# Side-chain swaps in a minibinder against a fungal RlpA-like protein

The target was an RlpA-like double-psi beta-barrel domain-containing protein from Polyporaceae, possibly a single domain of it: MRYSATLLAAAFIATVEYAQALTVSGGDATVFDPSTGACGFFNTGDDFVVGIDFFSFSSVPIAGVSTTPHRSPLCGRQMVVSAPGDKTVTATIVDVCSGCRKGSVVLSPAAFDQIITSDVDLVEGISWTVV

The starting binder was an 81-residue helical miniprotein: MSEEERKMKKFVKKVIKFLDKLEKKFKENENFRKKAKEFKRFLKLYGLEFTEEELLEILRYEVEYNLGSEEAERSLDEEFA

Predicted complex (target, then binder):
């Protein structure tokens, strides 16, 4: 019985810390045309996929892994992008946006359409959390 | 505009011109051309938010992993040494 309570508490603590460590804010979202990205996957604009800034992509090391971005542990992970107006979209990390400032992302057309409220090419003031 | 901002604008333009040169030299590499075009688009929007060191690190990534040409890597080292 004591293991059950302890396991729940440990799992809860670990989950909260993980989510907080992988939250980034203050960036913009724009649209891009997916193809073969930094992660080596092939995607199209109908897939829900995202490219993130170089520095966020490179900031999550794996022990014994090269420093090259295409081997990031973020590849294939999903993230939730939150935008003004309570808009959200979940997309798979597949690429690096080399010219994005920290916290900015590029979204596939399908994913970008979920966070716009009007005919715009850029959404300011987003945040994202890796799930 | 400050003198530091003016210098950084010149550096960003130098990076864009270098990407233009590589796109012409490696015109058959469709993936690199798409990546370089996207990178240039964002350099025009956000290039001044980086340091020279940050932009060079990103440029080296683009050349090494999206193009994969030893000639291009040498050209980068010569241009930005």
């Amino acid at each position: 019985m004591r293991y059950s309570a302890t396991l729940l508490a440990a799992a809860f603590i670990a989950t909260v810390e993980y989510a907080q460590a992988l939250t980034v804010s203050g960036g913009d979202a724009t649209v891009f045309d997916p193809s073969t990205g930094a992660c080596g996957f092939f995607n199209t604009g109908d897939d829900f996929v995202v490219g993130i800034d170089f520095f966020s992509f490179s900031s999550v090391p794996i022990a014994g892994v090269s420093t090259t971005p295409h081997r990031s542990p973020l590849c294939g992970r999903q993230m939730v992008v939150s935008a003004p107006g309570d808009k959200t979209v979940t997309a798979t990390i597949v690429d690096v946006c080399s010219g994005c400032r920290k916290g900015s992302v590029v979204l596939s057309p399908a994913a970008f359409d979920q966070i716009i409220t009007s005919d715009v090419d850029l959404v300011e003031g987003i945040s994202w959390t890796v799930v | 505009m400050s003198e530091e901002e003016r210098k950084m604008k010149k550096f960003v333009k130098k990076v864009i011109k270098f990407l233009d040169k590589l796109e012409k030299k490696f015109k058959e590499n469709e993936n690199f051309r798409k990546k370089a075009k996207e990178f240039k688009r964002f350099l025009k929007l956000y290039g001044l938010e980086f340091t020279e060191e940050e932009l060079l690190e990103i440029l080296r990534y683009e050349v090494e992993y999206n193009l994969g040409s030893e000639e291009a890597e040498r050209s980068l080292d010569e241009e930005f040494a």

The site centred on the target's D95–K102 loop, flanked by strand residues D28, T30 and V106 and by a hydrophobic patch of F54, F55 and P69. Binder helix 2 lay along the loop and strands, while helix 3 covered the patch and reached target S98. Every structure and binding outcome here came from computation, and none from experiment.

## Y65R

Binder Y65, on helix 3, rested against target T68, P69 and H70. Under Y65R, predicted binding to the target was better. The arginine formed a salt bridge with target D95 and a hydrogen bond to the V96 backbone, while binder N31 gained a hydrogen bond to target S35. A long cationic side chain probably suited this acidic end of the loop. This variant became the parent sequence for the next swaps.

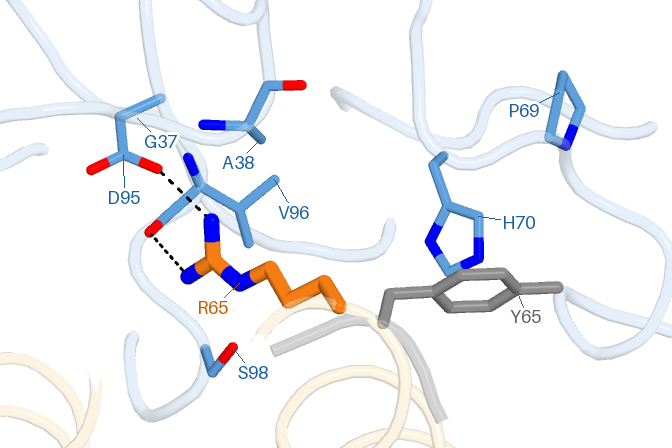
Y65R, with the old side chain in gray, the new one in orange, and target residues including P69, H70, D95 and V96 in blue. Here and below, any dashes link polar atoms that lie close in one sampled model; some don't hold up in repeat predictions, and the text doesn't count them.

## K35F and F50Y

Binder K35, on helix 2, paired with target D95, and F50, in the loop between helices 2 and 3, touched target F55 and G99. The computed change in binding for K35F with F50Y was an increase, and both were carried forward.

The binder shifted, giving up its K34 salt bridge to target D33 and the N31 hydrogen bond. F35 settled on target S98. Y50 kept target F55, leaned on K102 and hydrogen-bonded to its backbone. Tyrosine plausibly added a polar anchor while preserving the ring packing, though either swap could have supplied the gain.

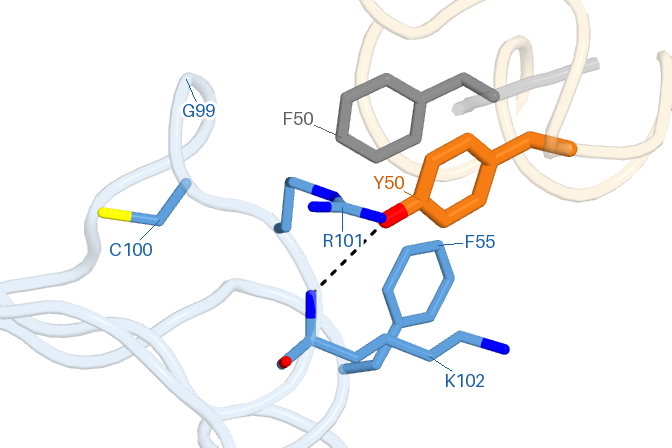
F50Y beside target F55 and G99 through K102.

## F35W and I58Y

Binder F35 lay on target S98, and I58, on helix 3, fitted against target F54, F55 and S98. F35W with I58Y was predicted to make the binder inferior to the parent sequence. W35 only grazed S98, while Y58 kept both phenylalanines and traded S98 for a hydrogen bond to the target's G99 backbone. The larger rings may have fitted less well around S98, and neither was kept.

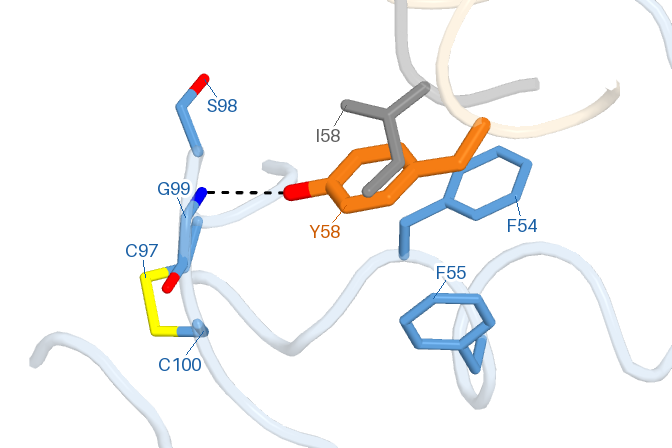
I58Y among target F54, F55, S98 and G99.

## E49D and E54V

Binder E49, on helix 2, formed a salt bridge with target R101. Binder E54, on helix 3, touched target F55 and paired with K102. Under E49D and E54V, modelled binding was far worse. V54 still touched F55, but both salt bridges were gone, as was binder Y50's hydrogen bond. Aspartate was probably too short to reach R101, and valine had no charge to offer K102.

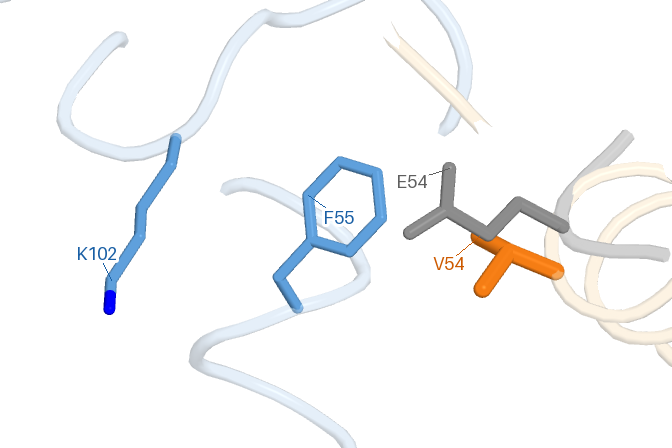
Binder swap E54V beside target F55 and K102.

## L45K

Binder L45, on helix 2, had no lasting contact with the target. For L45K, the predicted change in binding was essentially none, and the parent sequence stood. The lysine found no partner either, which likely explains the indifference. Binder R65 lost its salt bridge to target D95 at no evident cost.

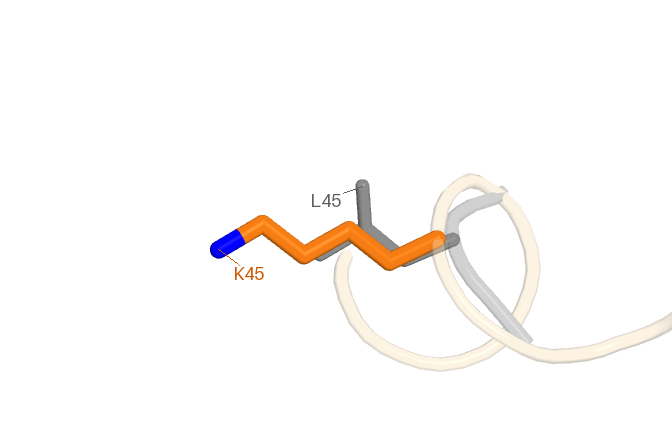
L45K, with no target residue near enough to be drawn.

## F39Y and Y50K

Binder F39, on helix 2, only brushed target S98, whereas Y50 held target F55 and K102. In the model, F39Y with Y50K left the binder weaker than the parent sequence. Y39 remained peripheral. K50 still reached F55 but lost both the packing and the hydrogen bond at K102. Putting a positive charge near target R101 and K102 in place of a ring seems the likelier cause, although the swaps were not separated.

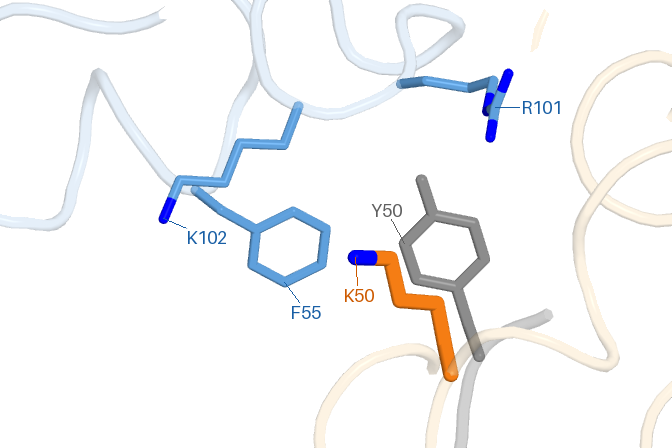
Y50K near target F55, R101 and K102.

## Y50Q and Y61H

Binder Y50 spanned target F55 and K102. Y61, on helix 3, nestled among target F54, P69, H70 and V96 and hydrogen-bonded to the H70 backbone. Under Y50Q and Y61H, binding was predicted to be far worse. Q50 retained only F55 and H61 only F54, and binder E49 lost its salt bridge. The smaller, polar replacements probably could not cover the surfaces that the tyrosines had.

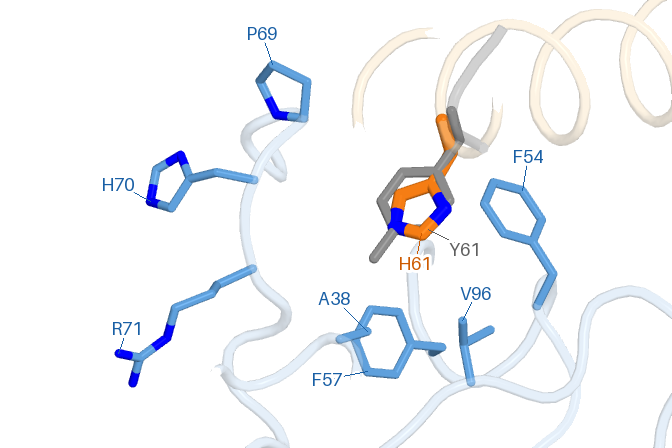
Y61H among target F54, P69, H70 and V96.

## F42L and Y50I

Binder F42, on helix 2, lay across target G99, C100 and R101, with Y50 nearby on target F55 and K102. The computed effect of F42L with Y50I was a large decrease in binding. The binder moved, L42 kept only G99, and I50 scarcely reached F55. Hydrophobicity alone apparently could not replace the lost reach and hydrogen bonding, but each swap's share was unresolved.

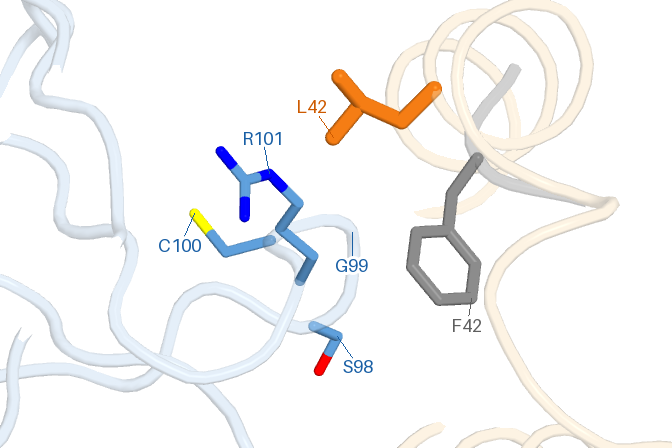
F42L against target S98 through R101.

## E49Q

Binder E49's partner was target R101. On its own, E49Q was expected to make the binder inferior to the parent sequence. Q49 held no stable contact, and nothing else changed at the interface. Because glutamine is nearly the same size as glutamate, the result pointed to the negative charge as the useful feature.

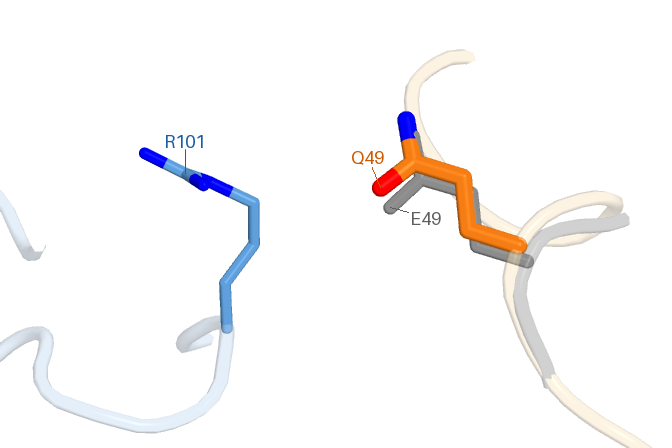
E49Q beside target R101.

## F35L and E38V

On helix 2, binder F35 rested on target S98, and E38 skimmed target G99. Under F35L and E38V, computed binding was worse. L35 hardly reached S98, V38 stayed marginal, and binder R65 lost its bridge to target D95. Since tryptophan had also lost packing at position 35, phenylalanine may have fitted best there, though both comparisons involved a second swap.

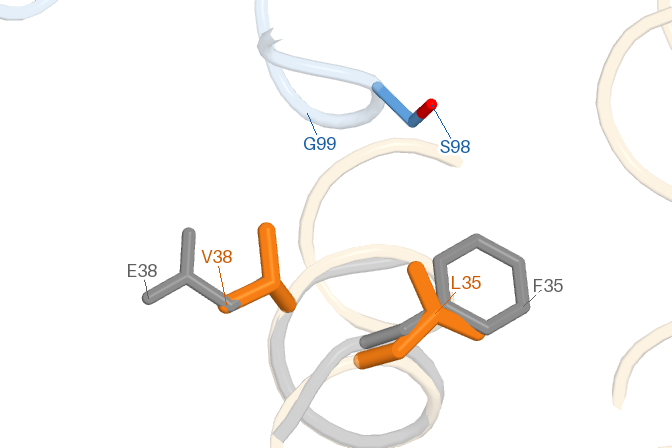
F35L and E38V beside target S98 and G99.

## I58V and Y61F

Binder I58 touched target F54, F55 and S98, while Y61 contacted target F54, P69, H70 and V96. The predicted change in binding for I58V with Y61F was a decrease. V58 kept the same partners. F61 lost H70, including the backbone hydrogen bond, and binder R65 also came away from that histidine. The missing hydroxyl could account for this, as could looser packing by valine.

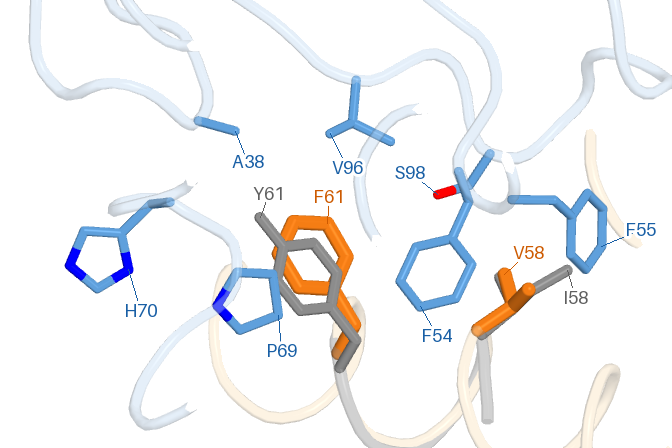
Y61F and I58V with target F54, F55, P69, H70, V96 and S98.

## E62R

Binder E62, on helix 3, sat against target S98 and hydrogen-bonded to it. E62R made the binder, by prediction, far inferior to the parent sequence. The variant could not be placed reliably on the target, so there were no new contacts to interpret. A bulky hydrogen-bond donor may simply have been a poor substitute for an acceptor so close to the serine.

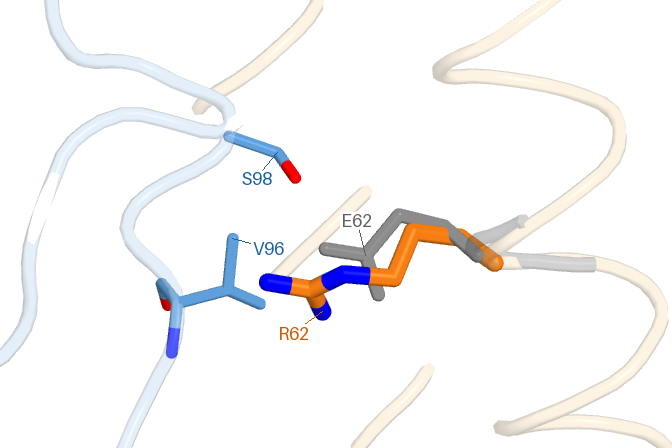
E62R near target V96 and S98, with the variant laid onto the parent sequence's pose.

## F39L and E49D

Binder F39 made glancing contact with target S98, and E49 paired with target R101. Under F39L and E49D, predicted binding was much worse. L39 remained marginal, D49 failed to hold R101, and binder I58 slipped off S98. Both variants carrying aspartate had now lost the bridge, suggesting that position 49 needed length as well as charge, although F39L may have contributed.

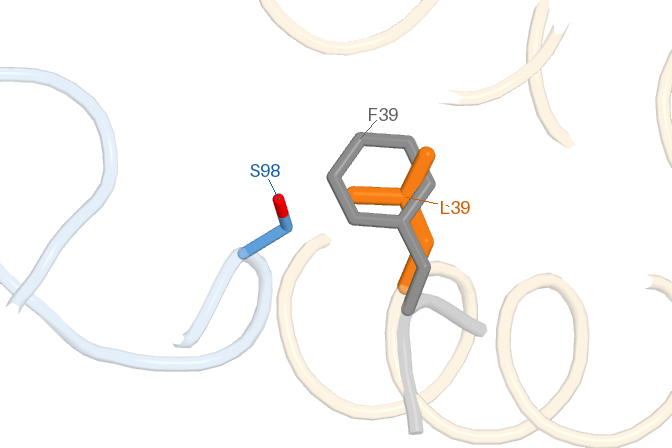
F39L beside target S98.

## E38R and F42T

Binder E38 only skimmed target G99, while F42, a helical turn away, covered target G99, C100 and R101. The modelled change in binding for E38R with F42T was an increase, and this variant became the parent sequence.

R38 stretched along target C97, G99 and C100 and hydrogen-bonded to T30. T42 kept target R101 and hydrogen-bonded to the G99 backbone, which is accessible because glycine has no side chain. Binder F35 and F39 also closed onto G99, and E49 gained a backbone hydrogen bond with target K102, while binder R65 let go of target A38, H70 and D95. The smaller threonine may have made room for the arginine, but neither swap was tried alone.

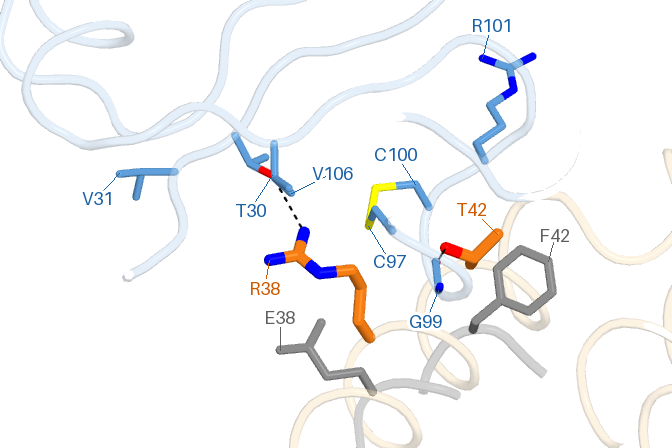
F42T and E38R with target T30, C97, G99, C100 and R101.

## E49N and Y50Q

Binder E49 now engaged target R101 and K102. Y50 lay on target F55 and K102, with its hydrogen bond now directed to the C100 backbone. E49N with Y50Q was computed to leave the binder far weaker than the parent sequence. N49 barely reached R101, and Q50 only brushed F55 and C100. Losing the charge and the ring together probably loosened this end of the interface, and the return of binder R65's bridge to target D95 did not compensate.

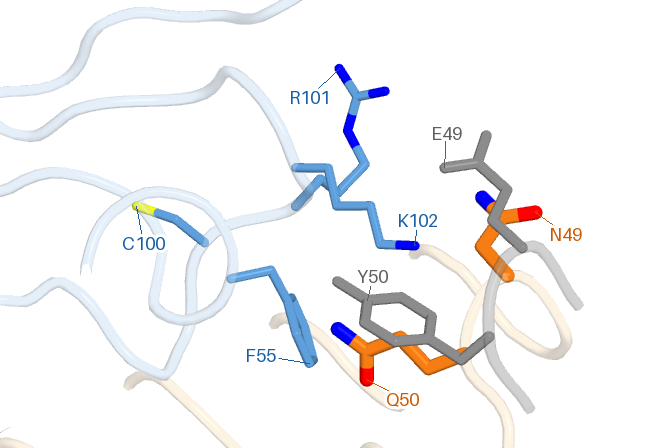
Y50Q and E49N beside target F55, C100, R101 and K102.

## Y46W and E62P

Binder Y46, on helix 2, leaned on target R101, and E62 hydrogen-bonded to target S98. Under Y46W and E62P, expected binding was worse. W46 kept R101, and P62 touched S98 without the hydrogen bond. Binder E49 and Y50 also lost their hydrogen bonds with target K102 and C100. Proline lacks glutamate's acceptor and may have strained helix 3, though a cost from tryptophan could not be excluded.

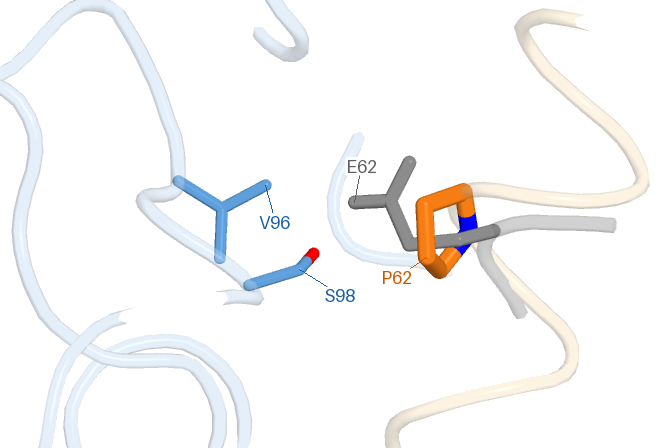
E62P beside target V96 and S98.

## T42H and E62M

Binder T42 touched target R101 and hydrogen-bonded to the G99 backbone, while E62 bonded to target S98. The predicted result of T42H with E62M was a large drop in binding. No dependable bound arrangement emerged, so contacts could not explain it. Every variant replacing E62 had fared worse, consistent with a need for its hydrogen bond, but histidine might also have crowded binder R38.

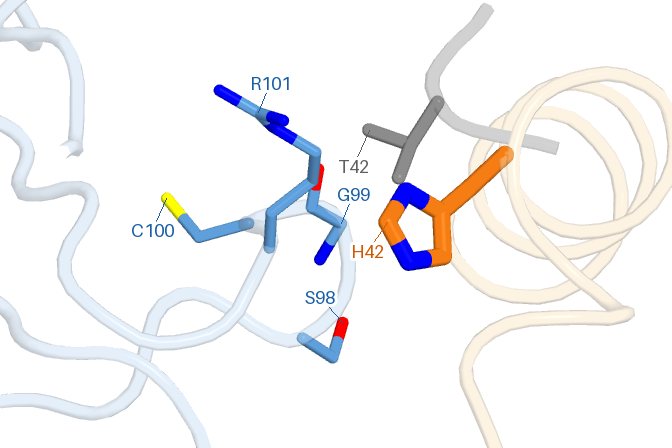
T42H near target S98 through R101, with the variant laid onto the parent sequence's pose.

## The final design: K35F, E38R, F42T, F50Y and Y65R

The best design was the one completed by E38R and F42T. Its interface was modelled with confidence, and its predicted binding was far better than that of the starting binder.

Its sequence was: MSEEERKMKKFVKKVIKFLDKLEKKFKENENFRKFAKRFKRTLKLYGLEYTEEELLEILRYEVERNLGSEEAERSLDEEFA

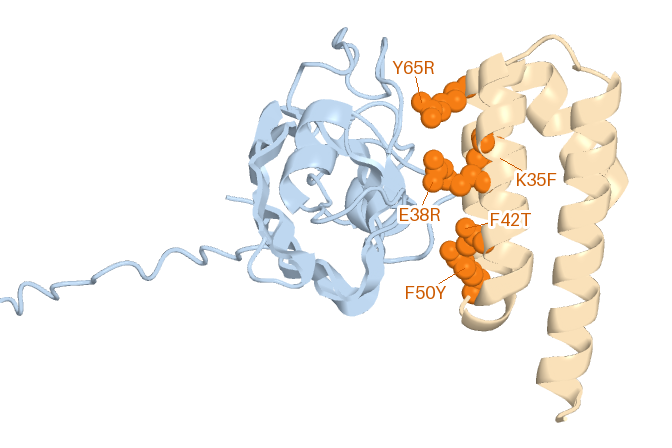
The whole final complex, with the target in pale blue, the binder in pale orange and the side chains that differ from the start as orange spheres.

## What this target wanted from a binder

The predictions favored a close fit to the target's C97–K102 stretch, with hydrogen bonds to its exposed backbone. On binder helix 2, that meant phenylalanines at 35 and 39 around target G99, and a long arginine at 38 paired with a small, polar threonine at 42. Target R101 was best served by a ring at binder position 46 and by glutamate, with its charge and reach, at 49. In the binder's loop, tyrosine at 50 supplied both a ring for target F55 and a hydrogen bond to the backbone.

On helix 3, the models favored E54 opposite target K102, I58 and Y61 over the hydrophobic patch, and E62 on target S98. Arginine at 65 helped when introduced but held no steady contact in the final design, and position 45 tolerated lysine.

The predictions argued against shortening or neutralizing binder E49, removing the ring at 50, or replacing E62. Variants with larger rings at 35 and 58, or without tyrosine at 61, also fell behind. Among these losses only E49Q and E62R were isolated, so the other preferences rested on paired swaps and were less certain.